# Nanobody Design Against a CENP-V/GFA Domain-Containing Protein

The target is a CENP-V/GFA domain-containing protein from Sphingomonadales.

Target sequence: MGLVIAAGETREGGCHCGAVRFSFTVPEGAIIRRCNCTICAMKGVVMLDVPMASLKITRGEDALTLYTFGSGQAKHRFCSRCGIHTFHQLRSEPDHYGVNLACVDGVSIYELAQVPVFNGQRHPGDGNAYEYTGVLRFAPIKP

Starting nanobody, numbered sequentially along the chain: EVQLVESGGGVVQPGGSLRLSCVASRISISILVMAWYRQTPGNQRDWLATILPSGRTYYADSVKGRFTVSRDNAKNTVYLQMNSLRPEDTALYYCRDLITNYWGQGTLVTVSS

The predicted pose of the binder on its target:
């Protein structure tokens, strides 16, 4: 299966159990990243930023559970049946979702050569610079 | 290999305005997370502004309301419009691609009477 994500392409995804399904259009300049804030680190998510307007829930809207904390600006959605985090409304770009890239059909996050880490611990919404703190790189055992 | 070239610096009186340009080559700016920084001698580079591929912008408190970052994808150029300039804005100004950590050469802005 291909893991290529191309701008303009319509992609589909969902949770593990199948109760929640969604589709979206890959934007030009799609950002793939991790975030070092506690919730994103604990979820282990590699996220793909997509415009909220392009994401359609195609199954199981009533199975999505909302989690918020702190300021409540970031809205995290996960399947109430299997617990998989599907997407969350971004604090850094509130008209965008961060989609759990592992939920996208045909994607293996372990085929990404590198993943930049956004500095969510010093978030721009708190008056800090918009910045990245590092890059996680995949190093094949047998190159 | 992204190449970034700044221009538009110069000498301006306090209260004046300048527009800086950052032209990118070998990649479309429409997919880049671009930022402006400035540096005075003996100091670290200070972050000023960031513009996302979506067009969303972020500003340091010290320049908010006076500086505006924007871009023109057709010209592959990011701009920094600087208004109400003060002597403390005198610095070397850089643009930067935040993901690859690639910098331009800088363009000098001097605010003096």

All structures and outcomes here are computed by structure prediction, and none is measured in an experiment.

## Trial 1: S28I/L52E

The S28I/L52E variant comes out ahead of the starting design in the prediction. Binder position 28, in CDR1, makes no stable target contact as either serine or isoleucine. In CDR2, Leu52 lies against target Glu93 and Tyr130, whereas Glu52 lies against target Ile31 and Tyr130 and hydrogen-bonds to that tyrosine.

The nanobody also shifts on the target. Its Ser54 and Tyr58 lose hydrogen bonds to target Glu93 and the Ser92 backbone, respectively. Its Trp47 reaches target Tyr130, and its Arg56 pairs with target Asp49 while nearing the like charge of target Arg33. A polar partner for Tyr130 may be useful, but this trial cannot separate the replacements. Both carry forward into the parent, the design on which the next trial builds.

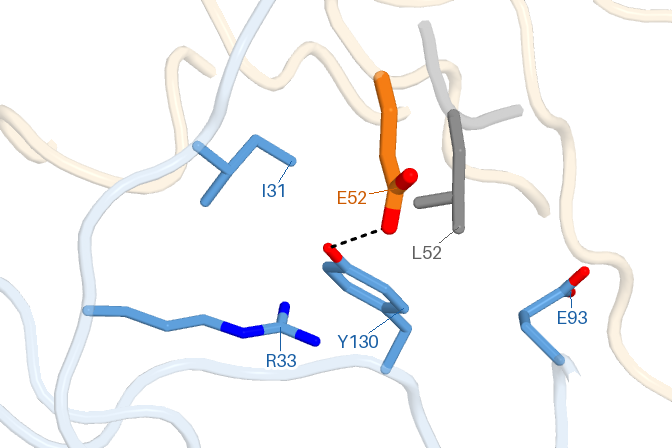
L52E with target Ile31, Arg33, Glu93 and Tyr130, showing the old side chain in gray, the new one in orange and target residues in blue. The close-ups each come from a single predicted structure, whose polar contacts are dashed; some don't hold up in repeat predictions, and the text doesn't count them.

## Trial 2: S54N

S54N is expected to help. In CDR2, Ser54 only grazes target Glu28 and Gly29. The somewhat longer asparagine also brushes target Ile31, Asp49 and His96, and binder Tyr58 gains contact with target Pro124. A small amide may fit this largely polar patch more closely, although such light contacts explain little. Asn54 joins the parent.

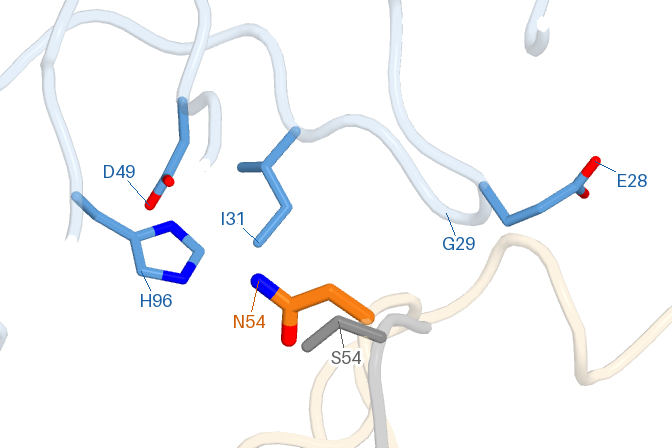
S54N with target Glu28, Gly29, Ile31, Asp49 and His96.

## Trial 3: E52V/Y58W

With E52V/Y58W, the design falls far behind the parent in the prediction, and no reliable binding arrangement emerges. In the current parent, binder Glu52 forms a salt bridge with target Arg33 as well as its hydrogen bond to Tyr130. Binder Tyr58, also in CDR2, hydrogen-bonds to target Glu93 and rests against Pro124 and Tyr130. Valine has no polar side-chain group, while tryptophan exchanges the tyrosine hydroxyl for a larger ring system. Either change could be responsible, and neither is kept.

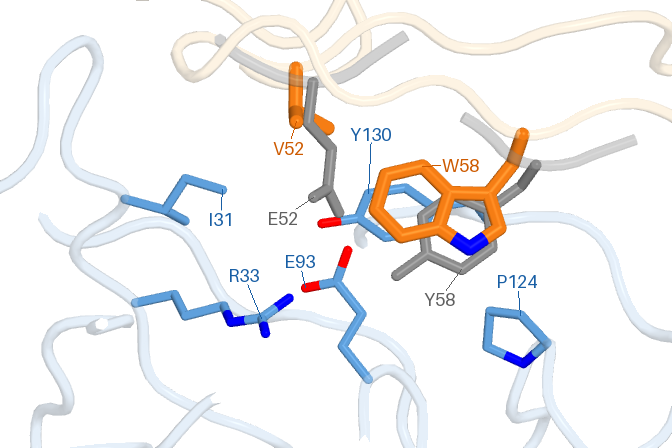
E52V/Y58W with target Ile31, Arg33, Glu93, Pro124 and Tyr130.

## Trial 4: T50D/R56D

T50D/R56D is expected to hurt badly, leaving the nanobody's placement uncertain. Both positions lie in CDR2, where Thr50 sits against target Tyr130 and Arg56 forms salt bridges with target Asp49 and Glu93. Asp56 would remove the like-charge approach to target Arg33, but would face acidic neighbors with a negative charge. Asp50 would press another charge against an aromatic ring. Both are plausible costs, and the parent stands.

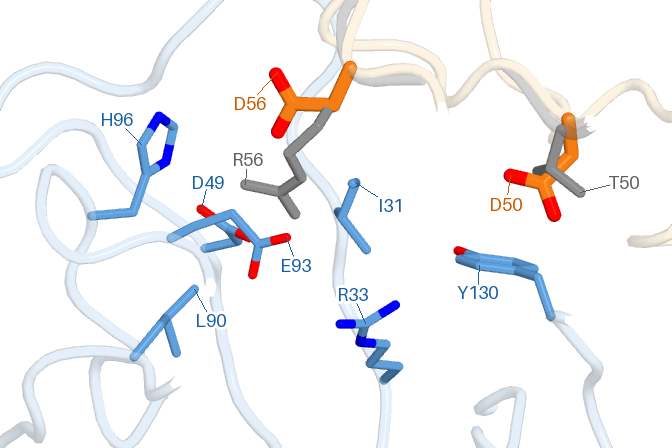
T50D/R56D laid onto the parent's pose, with target residues including Arg33, Asp49, Glu93 and Tyr130.

## Trial 5: N54R/L98M

The prediction puts N54R/L98M far behind, without a dependable model of the complex. Arginine is much longer than binder Asn54 and may not fit beside target Gly29 and Ile31. In CDR3, methionine substitutes a more flexible chain for Leu98, which touches target Tyr130. Their separate effects are unknown, and both replacements are dropped.

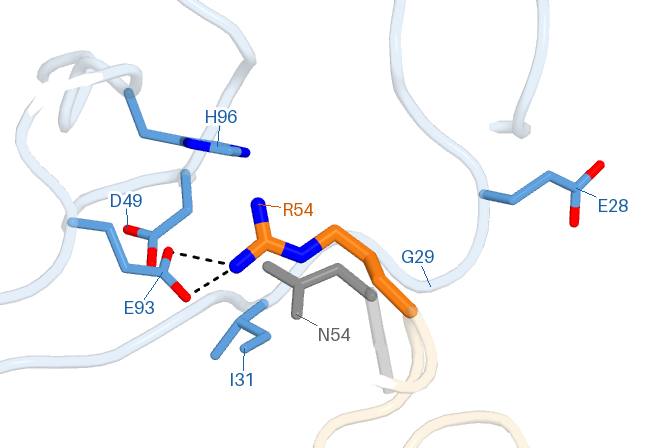
N54R with target Glu28, Gly29, Ile31, Asp49, Glu93 and His96.

## Trial 6: Y58N

Y58N alone is expected to hurt severely, and the prediction no longer settles on a binding position. Binder Tyr58 lays its ring against target Pro124 and Tyr130 while extending a hydroxyl to Glu93. Asparagine can form hydrogen bonds, but lacks both the reach and the aromatic surface. Polarity alone therefore seems insufficient here, and tyrosine stays.

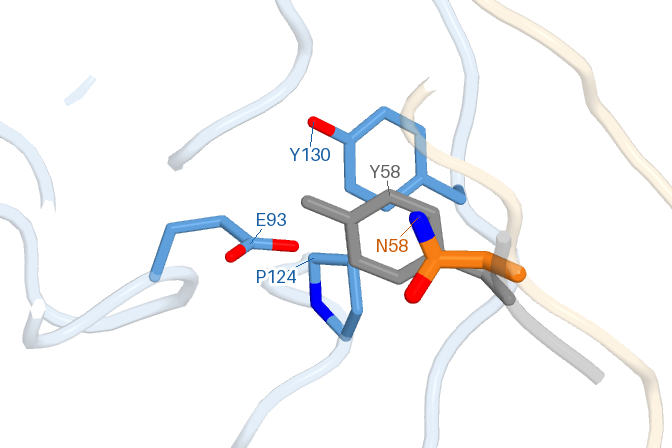
Y58N with target Glu93, Pro124 and Tyr130.

## Trial 7: N54F

N54F comes out far behind in the prediction and yields no trustworthy pose. Binder Asn54 touches the target's Glu28–Gly29 loop and nearby residues only lightly, yet a phenyl ring is poorly tolerated in its place. Together with the arginine variant, this suggests limited room: light contact need not mean spare space. The parent keeps Asn54.

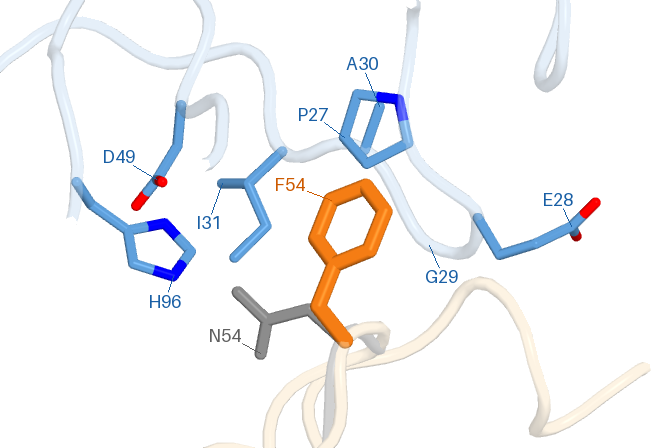
N54F laid onto the parent's pose, with target residues including Glu28, Gly29, Ile31, Asp49 and His96.

## Trial 8: E52L

Restoring the starting leucine through E52L is expected to hurt greatly. Binder Leu52 still rests against target Ile31 and Tyr130, but the salt bridge to Arg33 and hydrogen bond to Tyr130 disappear. Elsewhere, binder Tyr37 and Thr50 gain hydrogen bonds to target Glu131 and the Tyr130 backbone, respectively. Binder Arg56 moves from target Asp49 and Arg33 toward Asp95, and binder Trp47 leaves target Tyr130.

The new contacts do not compensate. This single replacement shows that glutamate matters to the prediction in this parent, probably through its carboxylate, and Glu52 is retained.

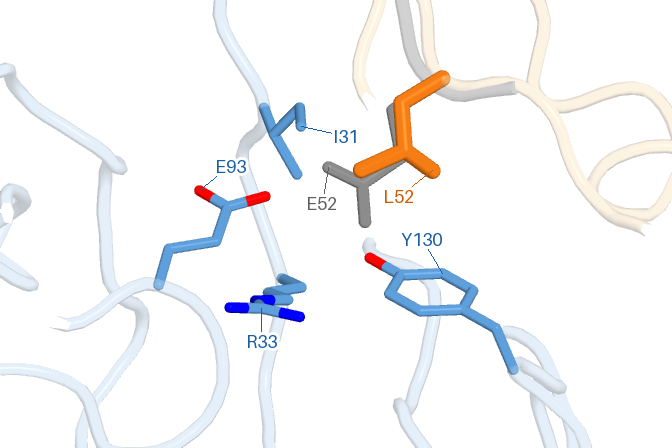
E52L with target Ile31, Arg33, Glu93 and Tyr130.

## Trial 9: E52I/R56H

E52I/R56H trails the parent by a wide margin in the prediction, with no convincing placement. Like leucine, binder Ile52 cannot pair with target Arg33. Binder His56 is shorter than arginine and mostly neutral, making it a weak substitute beside target Asp49 and Glu93. Losing Glu52 could suffice to explain the result, so histidine's own effect remains unknown. The parent is unchanged.

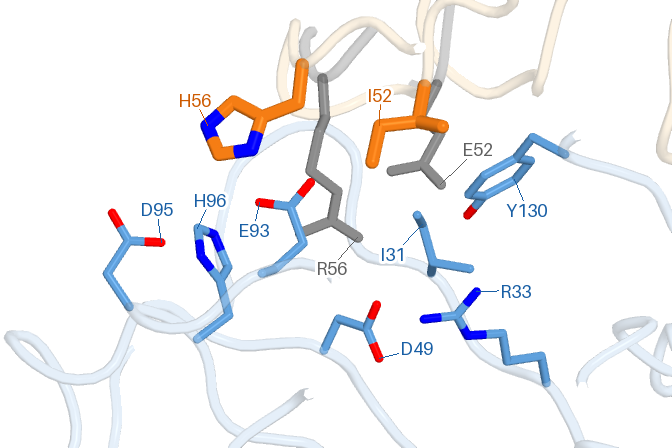
E52I/R56H with target residues including Ile31, Arg33, Asp49, Glu93 and Tyr130.

## Trial 10: V33D

V33D is expected to hurt considerably. Binder Val33, in CDR1, lies against target Tyr130 and Tyr132. Aspartate preserves that contact and hydrogen-bonds to both tyrosines, so the contacts alone do not explain the decline. One possibility is that stripping water from a carboxylate here, near binder Glu52, costs more than the hydrogen bonds return. Valine remains.

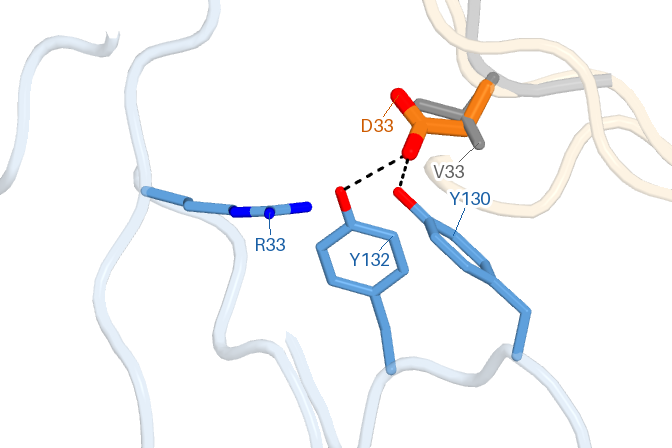
V33D with target Arg33, Tyr130 and Tyr132.

## Trial 11: P53T/T100N

P53T/T100N comes out ahead in the prediction. In CDR2, Pro53 rests against target Gly29 and Ile31. Threonine gives up the Ile31 contact but hydrogen-bonds to the Gly29 backbone, to which proline cannot donate a hydrogen bond. Binder position 100, in CDR3, has no lasting target contact before or after.

Hydrogen bonds also form from binder Tyr37 to target Glu131, binder Thr50 to the target Tyr130 backbone, and binder Glu52 to target Tyr132. Binder Val33 leaves target Tyr130, and binder Arg56 leaves target Arg33 and Asp49. Thr53 seems the likelier contributor, but it is not tested alone. Both replacements enter the parent.

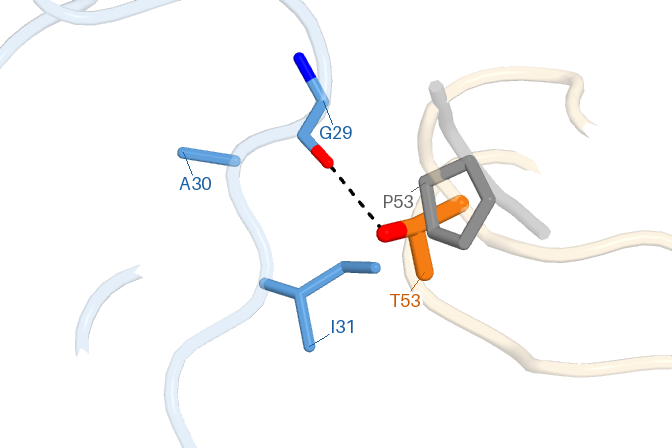
P53T with target Gly29, Ala30 and Ile31.

## Trial 12: E52T/L98W

Against this new parent, E52T/L98W is expected to hurt heavily, and its pose is unresolved. Binder Thr52 is polar, but probably too short to reproduce glutamate's bonds to target Tyr130 and Tyr132, and it has no charge for Arg33. Tryptophan adds bulk where binder Leu98 now meets target Tyr132, though its effect cannot be separated. Neither replacement carries forward.

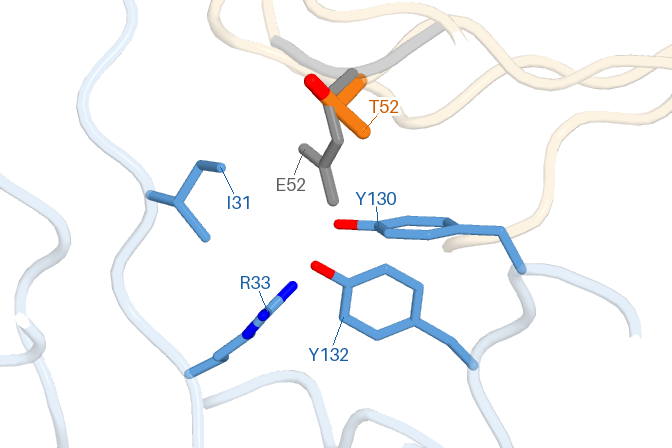
E52T laid onto the parent's pose, with target Ile31, Arg33, Tyr130 and Tyr132.

## Trial 13: N54V/Y58F

N54V/Y58F lands far behind in the prediction, again without a credible complex. Binder Asn54 now touches target Ile31 and makes a backbone-to-backbone hydrogen bond with Gly29. Valine, which branches close to the backbone, may disfavor the loop shape this requires. Binder Phe58 retains a ring but lacks the hydroxyl that bonds to target Glu93. Either could matter, and the parent stays as it is.

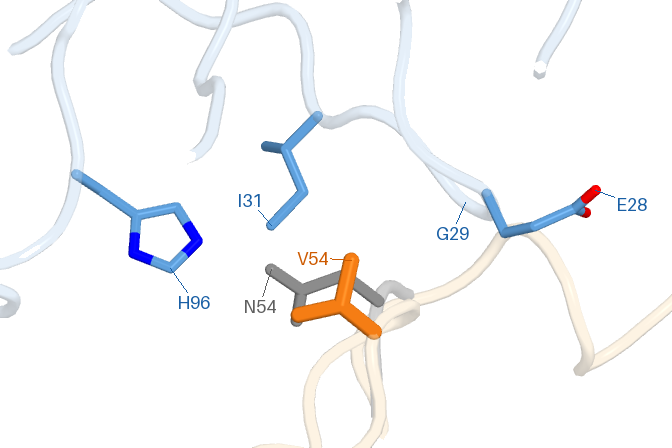
N54V with target Glu28, Gly29, Ile31 and His96.

## Trial 14: T53Y

T53Y is expected to hurt substantially. Binder Tyr53 reaches target Met1 and Ile31 but loses threonine's contact and hydrogen bond with Gly29. Neighboring binder Asn54 loses its backbone bond to Gly29 too. The large ring probably holds CDR2 away from this target loop, which the compact proline and threonine can both touch. Thr53 is kept.

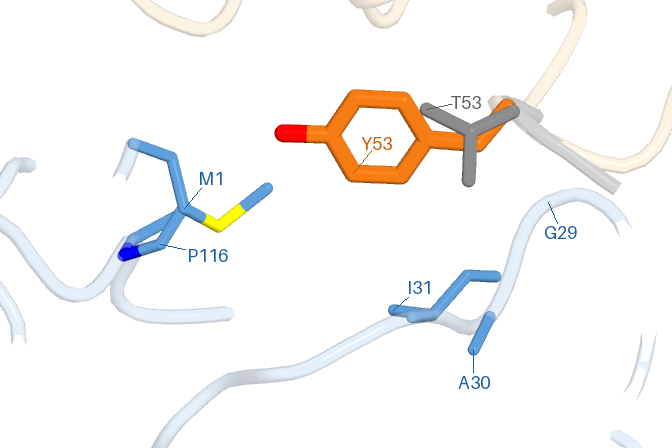
T53Y with target Met1, Gly29, Ala30, Ile31 and Pro116.

## Trial 15: E52I/R56Y

The prediction places E52I/R56Y far behind and finds no secure pose. Binder Ile52 again removes the partner for target Arg33, while binder Tyr56 cannot sustain arginine's salt bridges, now with target Glu93 and Asp95. Lost charge pairing is a reasonable explanation, though the share from position 56 is uncertain. Both replacements are discarded.

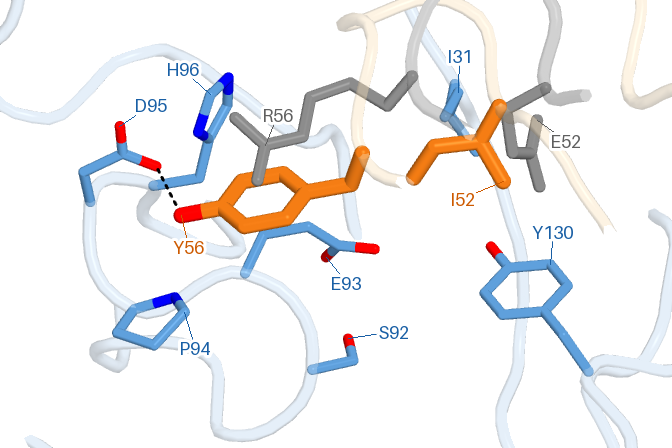
E52I/R56Y with target residues including Ile31, Glu93, Asp95 and Tyr130.

## Trial 16: E52Q

E52Q comes out behind in the prediction, though less drastically than the other replacements of Glu52. Binder Gln52 preserves the hydrogen bonds to target Tyr130 and Tyr132 and the contact with Ile31. It loses the salt bridge with Arg33 and the packing against Tyr130. Because glutamine is nearly the same shape as glutamate, this suggests that polar reach does part of the work and charge adds to it. The parent retains Glu52.

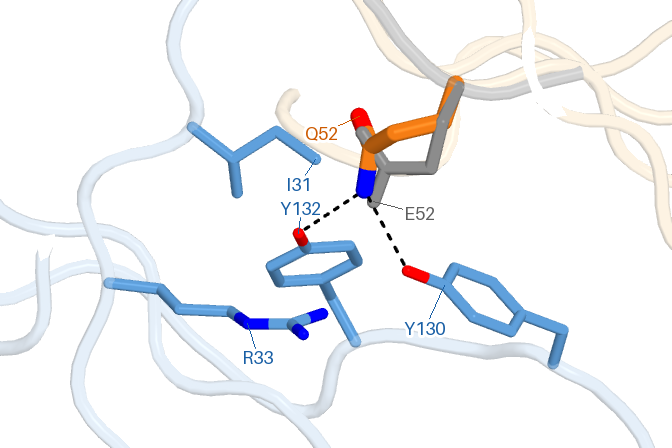
E52Q with target Ile31, Arg33, Tyr130 and Tyr132.

## The Resulting Design

The best design is the parent from trial 11, carrying S28I/L52E/P53T/S54N/T100N. It comes out far ahead of the start in the prediction, and its interface is modelled with confidence.

Final sequence: EVQLVESGGGVVQPGGSLRLSCVASRIIISILVMAWYRQTPGNQRDWLATIETNGRTYYADSVKGRFTVSRDNAKNTVYLQMNSLRPEDTALYYCRDLINNYWGQGTLVTVSS

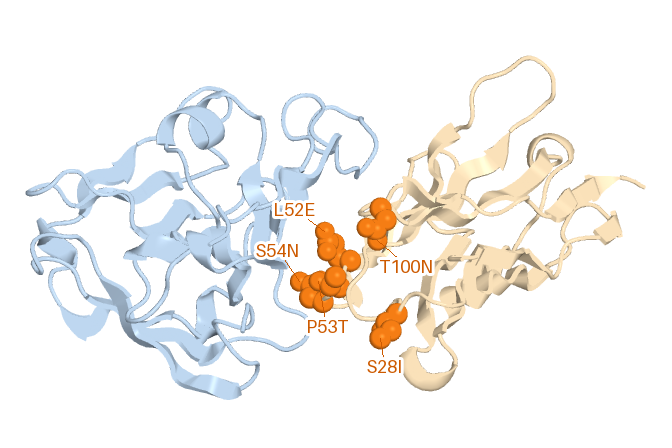
The whole final complex, with the target in pale blue, the binder in pale orange and side chains that differ from the start as orange spheres.

## What the Target Wants From a Binder

The predictions favor an interface centered on CDR2. The clearest preference is for glutamate at binder position 52, long enough to hydrogen-bond to target Tyr130 and Tyr132 and charged to pair with Arg33. Beside target Gly29, they favor the compact, polar binder residues Thr53 and Asn54. Binder Tyr58 supplies a ring for target Tyr130 and a hydroxyl for Glu93. Binder Arg56 complements target Glu93 and Asp95, although it is only ever changed alongside another residue.

Around this center, binder Val33, Leu98 and Ile99 offer nonpolar surface to target Tyr132, while binder Trp47 and Thr50 meet Tyr130. Binder Tyr37 and Arg96 engage target Glu131. Of these positions, only 33 is tested alone, and neither Ile28 nor Asn100 has a demonstrated role.

The predictions disfavor an uncharged side chain at binder position 52, large aromatic rings at 53 or 54, asparagine in place of Tyr58, and aspartate at 33, even when it adds hydrogen bonds.